# A nanobody against an FKBP-type prolyl isomerase

A leucine on a helix marked the site on this target, an FKBP-type peptidyl-prolyl cis-trans isomerase from Flammeovirgaceae. The starting nanobody surrounded it with framework and loop side chains. All structures and effects described here came from computed models, not from measurements.

Target sequence: MIRYKLFNIFIMLLTVLSISSCDDDSGFDAIVQSERDDDKIRTHLQFDLELKEGIDYQRTESGIYYQTLKKGEGDTFANDNDSLLVNYTGWVLYENNIFDSSILRDSPLQVVLPFGIPTVSENIEEETNDDGDVISTDTTYTVSYSSVIEGWTEALSLMQEGDSMRFYIPSGLGYGTQGNGSSIPANATLVFDMKLEELYAR

Starting nanobody: QVQLVESGGGLVQAGGSLRLSCAASGSTLGDYAIGWYRQAPGKQRDFLAVIFNGGSTDYADSVKGRFTISRDNAKNTAYLQMNSLKVEDTAVYYCAAAPAYYGSEPYWGQGTQVTVSS

Residues are numbered sequentially along each chain, without an antibody scheme. The leucine, target Leu104, lay against binder Tyr37, Phe47, Val50 and Ala98. Beside it, target Arg105 and Asp106 formed salt bridges with binder Asp58 and Arg45, respectively. Each variant was made from, and compared with, the working design, the best so far.

## Asparagine in place of Asp31

Asparagine in place of Asp31, in the binder's CDR1, left the ranking essentially level and was not kept. Both side chains only grazed target Asn96, so the charge probably mattered little. A new contact elsewhere, between binder Tyr102 and target Leu69, brought no evident benefit.

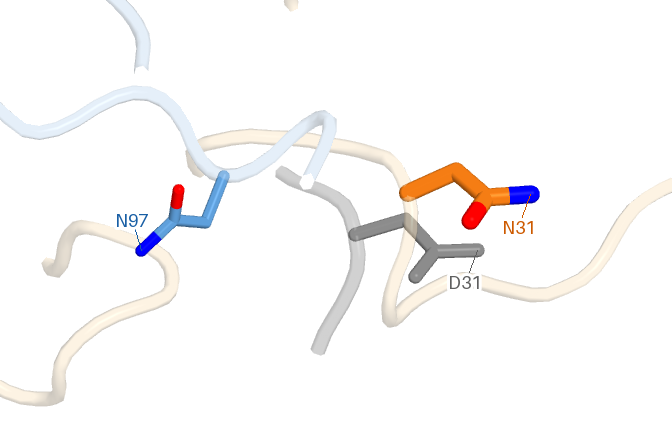
Asparagine (orange) in place of Asp31 (gray), with target Asn97 (blue). Throughout, dashed lines are the polar contacts of just the one model drawn; only those that persist from model to model count as bonds in the text.

## Valine in place of Ala98

With valine in place of Ala98 in CDR3, the variant ranked better and became the working design. Like alanine, valine rested on target Leu104, and its branched side chain probably fitted more snugly. Binder Ala100 also gained contact with target Ile98, and binder Pro106 with target Ile103.

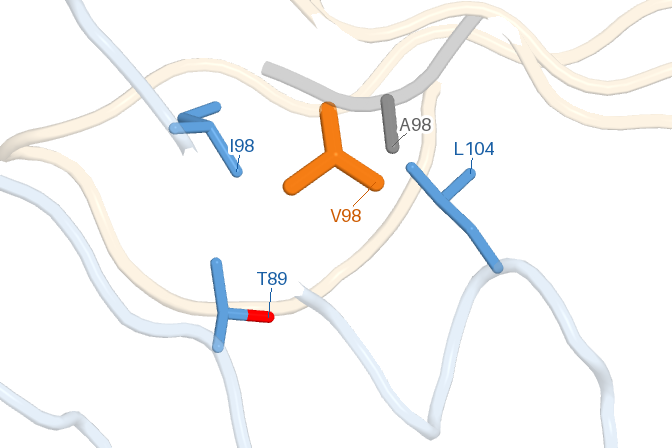
Valine in place of Ala98, with target Thr89, Ile98 and Leu104.

## Serine in place of Phe52

Serine in place of Phe52 in CDR2 was strongly disfavored by the calculation. The ring had covered target Phe99, Asp100 and Ser101, a surface that a small polar side chain presumably could not span. The variant had no reliable modelled pose, so its contacts were uncertain.

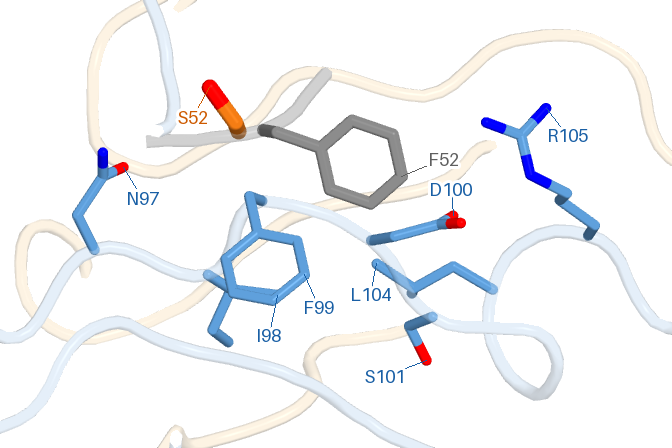
Serine in place of Phe52, with target residues Asn97 through Ser101, Leu104 and Arg105.

## Serine in place of Phe52, glycine in place of Tyr101

Serine in place of Phe52, combined with glycine in place of CDR3's Tyr101, ranked far worse. Ser52 merely brushed target Asn97 and Ile98. Gly101 kept the backbone hydrogen bond to target Arg166 but lost tyrosine's packing on target His44. New hydrogen bonds from binder Asn53 and Gly54 apparently could not compensate, and the serine alone had already been costly.

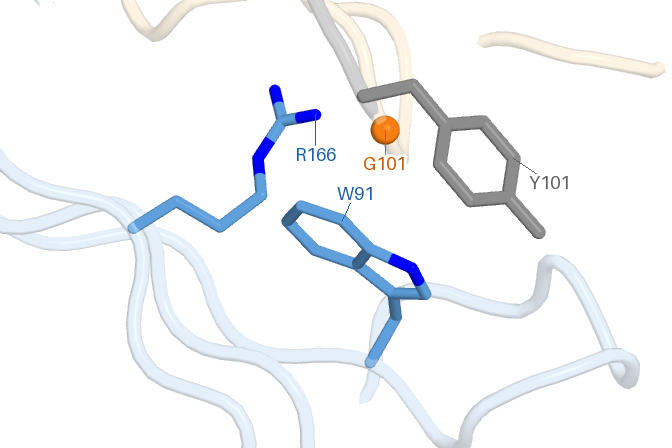
Glycine in place of Tyr101, with target Trp91 and Arg166 and the old binder laid onto the new pose.

## Aspartate in place of Gly54

Predicted binding was much weaker with aspartate in place of Gly54 in CDR2. Glycine had scarcely met target Asn97, whereas aspartate lay against target Ser183 and hydrogen-bonded to it. These contacts did not explain the loss. The loop may have needed glycine's backbone freedom.

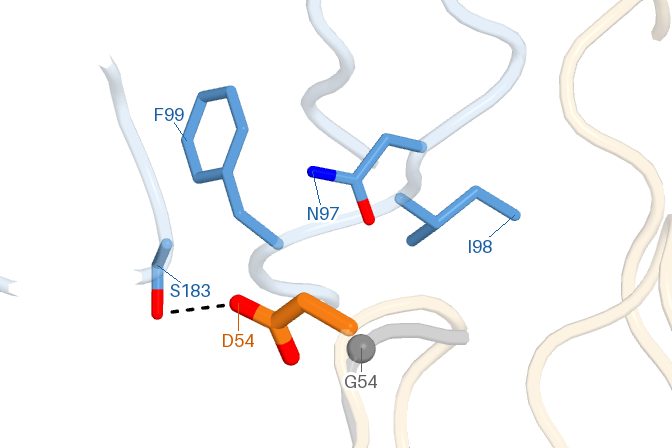
Aspartate in place of Gly54, with target Asn97, Ile98, Phe99 and Ser183.

## Leucine in place of Tyr101

Leucine in place of the binder's Tyr101 ranked worse. Packing on target His44 and the backbone hydrogen bond to target Arg166 both disappeared, leaving a glancing contact with target Asn96. A flat ring seemed to suit this spot better than a branched chain.

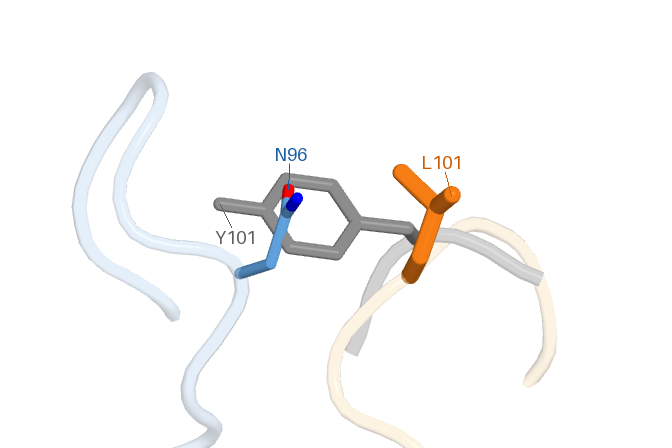
Leucine in place of Tyr101, with target Asn96 and the old binder laid onto the new pose.

## Leucine in place of Pro99, valine in place of Ser104

The calculation strongly favored leucine in place of Pro99 together with valine in place of Ser104, and both CDR3 changes entered the working design. Position 99 still only skimmed target Ile98. Valine packed against target Asp193 and Met194, where serine had hardly engaged the surface.

Binder Tyr101 gained a hydrogen bond to target His44 and packing on Arg166 and Tyr168, while binder Ala100 lost target Ile98. The loop may have settled differently, but neither change could be credited alone.

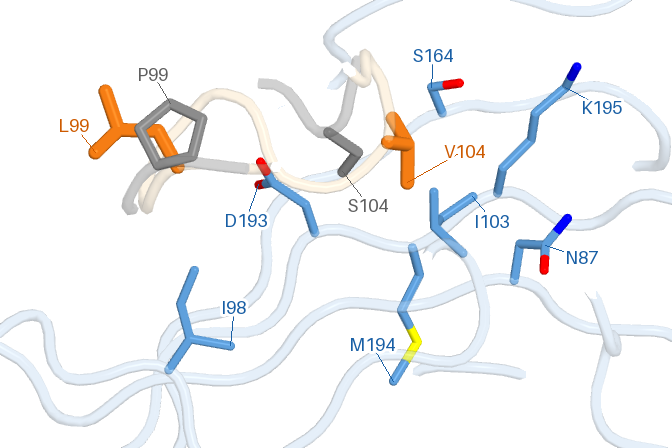
Valine in place of Ser104 and leucine in place of Pro99, with target residues including Ile98, Asp193 and Met194.

## Leucine in place of Val104

Leucine in place of the binder's Val104 gave stronger predicted binding and was carried forward. It kept the contacts with target Asp193 and Met194 and extended to Ile103 and Lys195. The longer side chain probably buried more nonpolar surface, which even charged residues offer along their carbon stems.

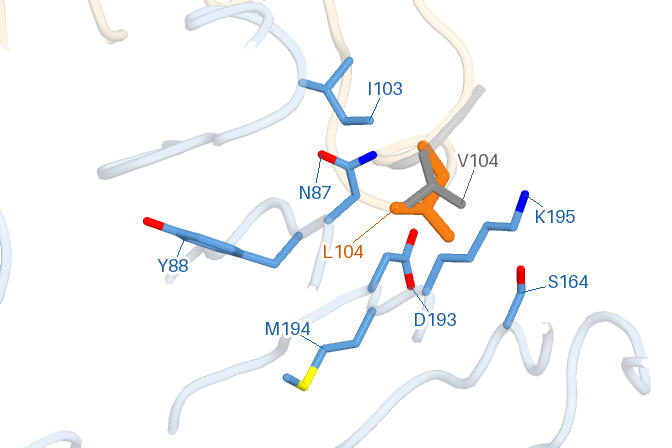
Leucine in place of Val104, with target residues including Ile103, Asp193, Met194 and Lys195.

## Phenylalanine in place of Tyr101, lysine in place of Gly103

A variant with phenylalanine in place of Tyr101 and lysine in place of Gly103 was disfavored. Phenylalanine spread onto target Leu93, Asn96, Tyr168 and Val191, but the hydrogen bonds to His44 and Arg166 were gone. Lys103 found no stable partner and lacked glycine's backbone bonds to target Thr89 and Asp193. Binder Leu104 traded target Met194 for Tyr88. The lost hydrogen bonds plausibly outweighed the wider packing, though either change could have been responsible.

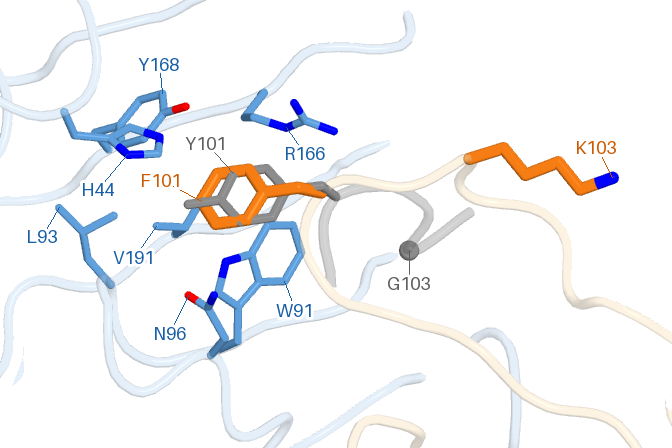
Phenylalanine in place of Tyr101 and lysine in place of Gly103, with target residues including His44, Trp91 and Arg166.

## Isoleucine in place of Val50, tryptophan in place of Phe52

Isoleucine in place of Val50 with tryptophan in place of Phe52 ranked about the same, and this CDR2 pair was not adopted. Isoleucine reached target Arg105 as well as Leu104, while tryptophan covered target Ile98 through Ser101 but not Arg105. Binder Phe47 lost its packing on target Leu104, and binder Asp58 its packing on target Arg105. The extra bulk seemed only to redistribute contact.

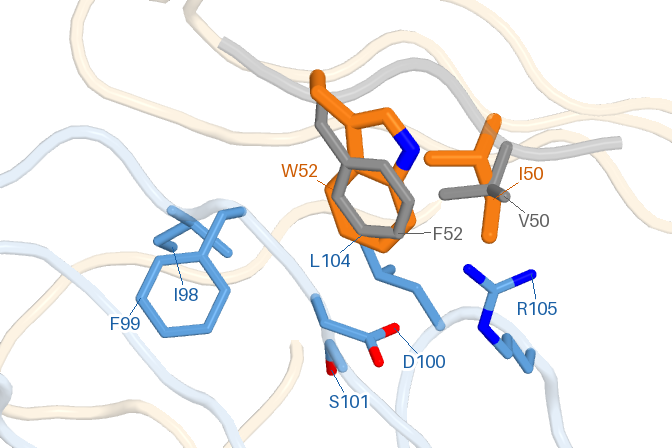
Tryptophan in place of Phe52 and isoleucine in place of Val50, with target Ile98 through Ser101, Leu104 and Arg105.

## Glutamine in place of Asp58

Predicted binding hardly moved with glutamine in place of Asp58 in CDR2, and aspartate stayed. The salt bridge and packing with target Arg105 gave way to faint contact with target Asp100 and Arg105. The bridge may have contributed little, as is common when water competes for both charges.

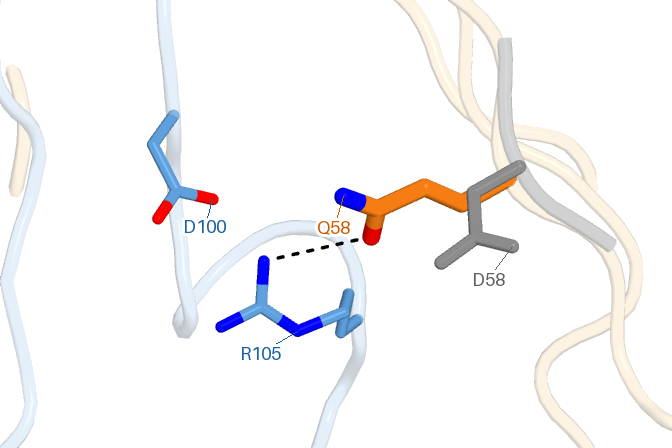
Glutamine in place of Asp58, with target Asp100 and Arg105.

## Alanine in place of Tyr101, histidine in place of Leu104

Alanine in place of Tyr101 and histidine in place of the binder's Leu104 together ranked far worse. Alanine retained only the backbone bond to target Arg166, giving up His44 and Trp91. The more polar histidine kept leucine's partners except target Lys195. Binder Gly103 also lost its bond to target Thr89, and binder Asp58 its packing on target Arg105. CDR3 was probably less firmly seated, but the share of each change was unknown.

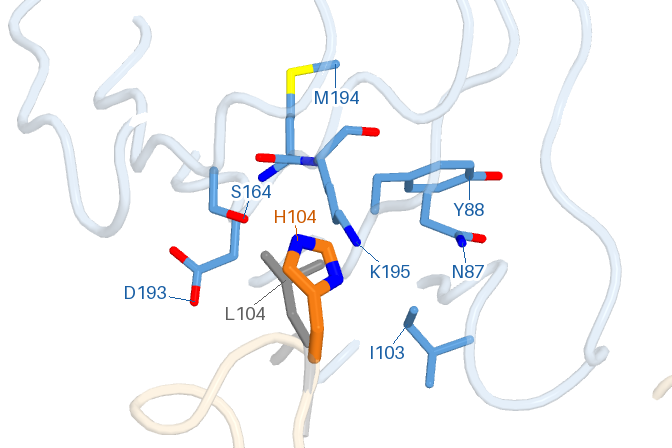
Histidine in place of Leu104, with target residues including Ile103, Asp193, Met194 and Lys195.

## Tryptophan in place of Val50

Tryptophan in place of the binder's Val50 made predicted binding much weaker. It kept contact with target Leu104 and added Arg105, and binder Val98 gained target Ile103, but binder Asp58 lost its packing and salt bridge with Arg105. Since glutamine had removed that bridge harmlessly, crowding by the large ring was the likelier cause.

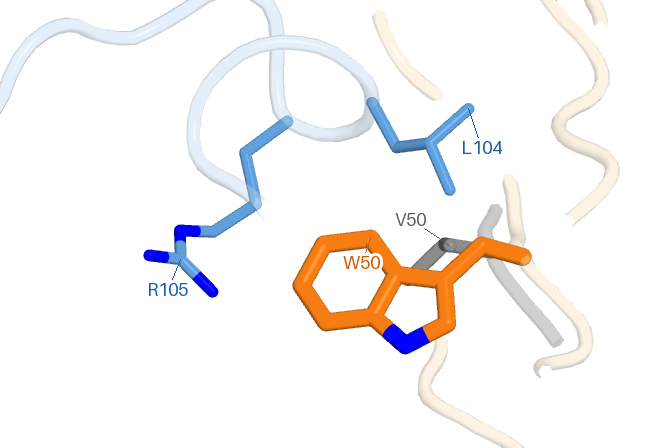
Tryptophan in place of Val50, with target Leu104 and Arg105.

## Threonine in place of Ile34

The calculation was indifferent to threonine in place of Ile34 in CDR1, and the working design stood. Both residues were only marginally in touch with target Leu104, so the added polarity probably had little to act on.

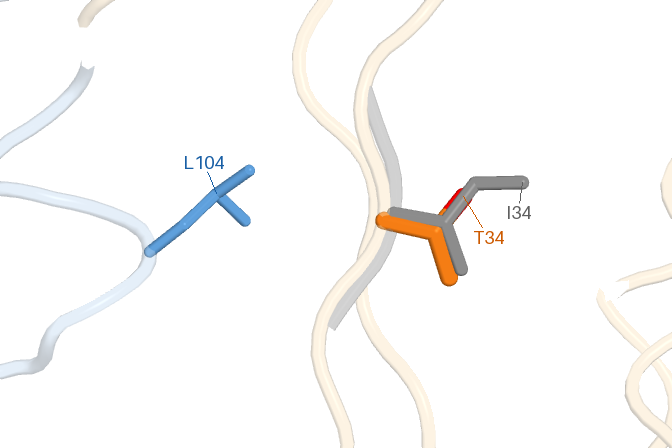
Threonine in place of Ile34, with target Leu104.

## Arginine in place of Ser56

With arginine in place of Ser56 in CDR2, the variant ranked about level and was set aside. Serine had just grazed target Ser183. Arginine formed a salt bridge with target Asp100 and a hydrogen bond to the backbone of target Phe99, but came close to target Arg105. Repulsion between the positive charges may have cancelled the gain.

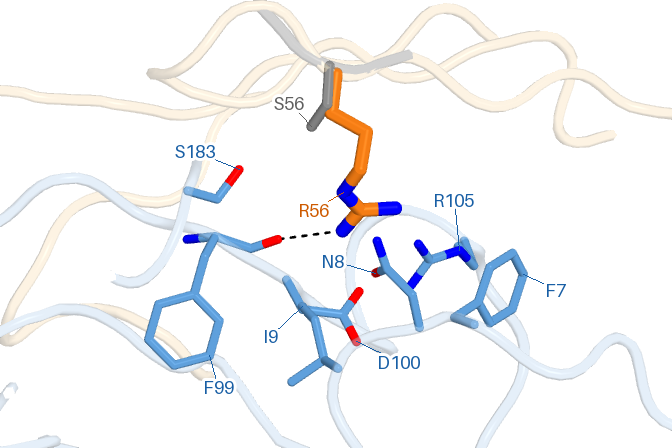
Arginine in place of Ser56, with target residues including Phe99, Asp100, Arg105 and Ser183.

## Arginine in place of Ser56, phenylalanine in place of Leu99

Arginine in place of Ser56, paired with phenylalanine in place of Leu99, left predicted binding about the same, and neither was kept. Arginine again bridged to target Asp100 near the like charge of Arg105. Phenylalanine, like leucine, hardly reached target Ile98, suggesting that this side chain offered the interface little directly.

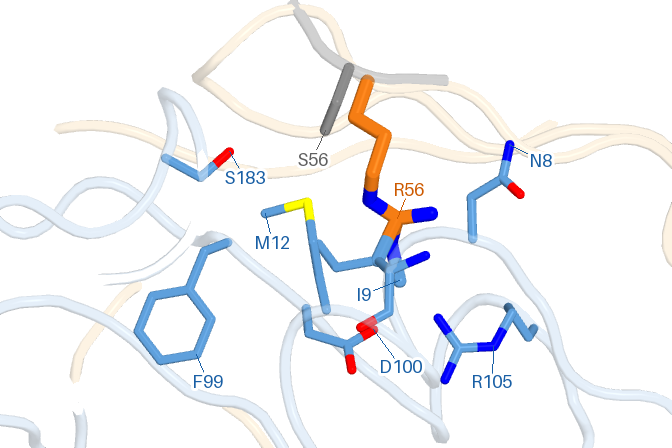
Arginine in place of Ser56, with target residues including Phe99, Asp100 and Arg105.

## Tyrosine in place of Asp58, glutamine in place of Gly103

Tyrosine in place of Asp58 plus glutamine in place of Gly103 was heavily disfavored. Tyrosine lay against target Arg105 without a salt bridge. Glutamine touched target Leu69 and kept the backbone bond to Asp193, but not that to Thr89. Binder Arg45 also lost its bridge to target Asp106. A side chain at position 103 may have displaced CDR3, although the tyrosine could also have contributed.

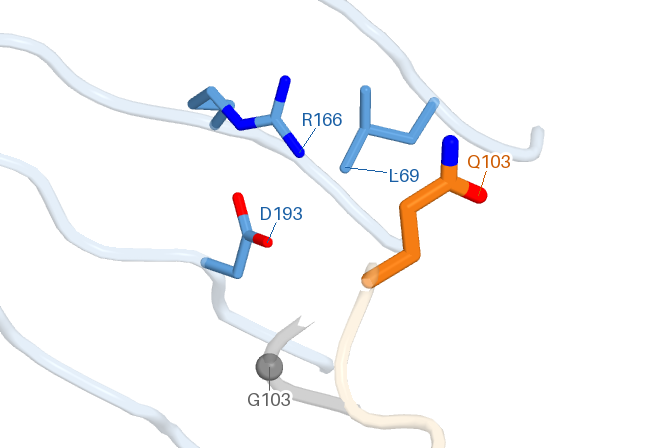
Glutamine in place of Gly103, with target Leu69, Arg166 and Asp193 and the old binder laid onto the new pose.

## The resulting design

The best design carried valine in place of Ala98, leucine in place of Pro99 and leucine in place of Ser104. It ranked far better than the start, and its interface was predicted with confidence.

Final nanobody: QVQLVESGGGLVQAGGSLRLSCAASGSTLGDYAIGWYRQAPGKQRDFLAVIFNGGSTDYADSVKGRFTISRDNAKNTAYLQMNSLKVEDTAVYYCAAVLAYYGLEPYWGQGTQVTVSS

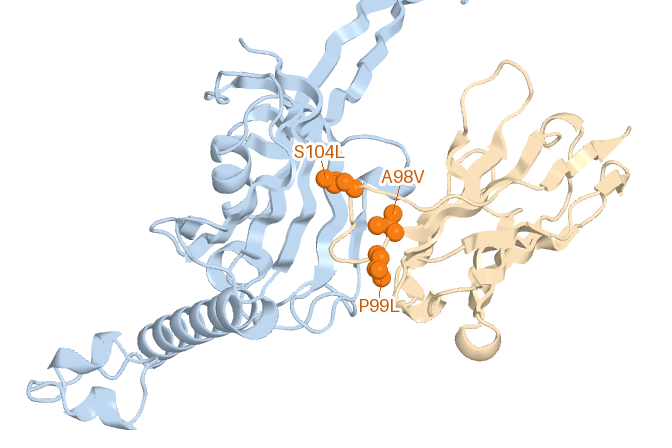
The final complex, with the target in pale blue, the binder in pale orange and the changed side chains as orange spheres.

## What the target wants from a binder

The predictions favored a close, largely nonpolar enclosure of target Leu104, built from binder Tyr37, Phe47, Val50 and Val98. They also favored an aromatic ring at binder position 52, lying across target Ile98 through Ser101. In CDR3, they preferred Tyr101 against target His44, Trp91 and Arg166, and leucine at 104 reaching target Ile103 and Asp193 through Lys195. Binder Gly103, whose backbone bonded to target Thr89 and Asp193, appeared worth keeping, though it was never changed alone.

The calculation argued against serine at binder position 52, tryptophan at 50, aspartate at 54 and the loss of tyrosine at 101. Adding a salt bridge at 56 or removing one at 58 made little predicted difference, so fit appeared to matter more than charge pairing at those positions.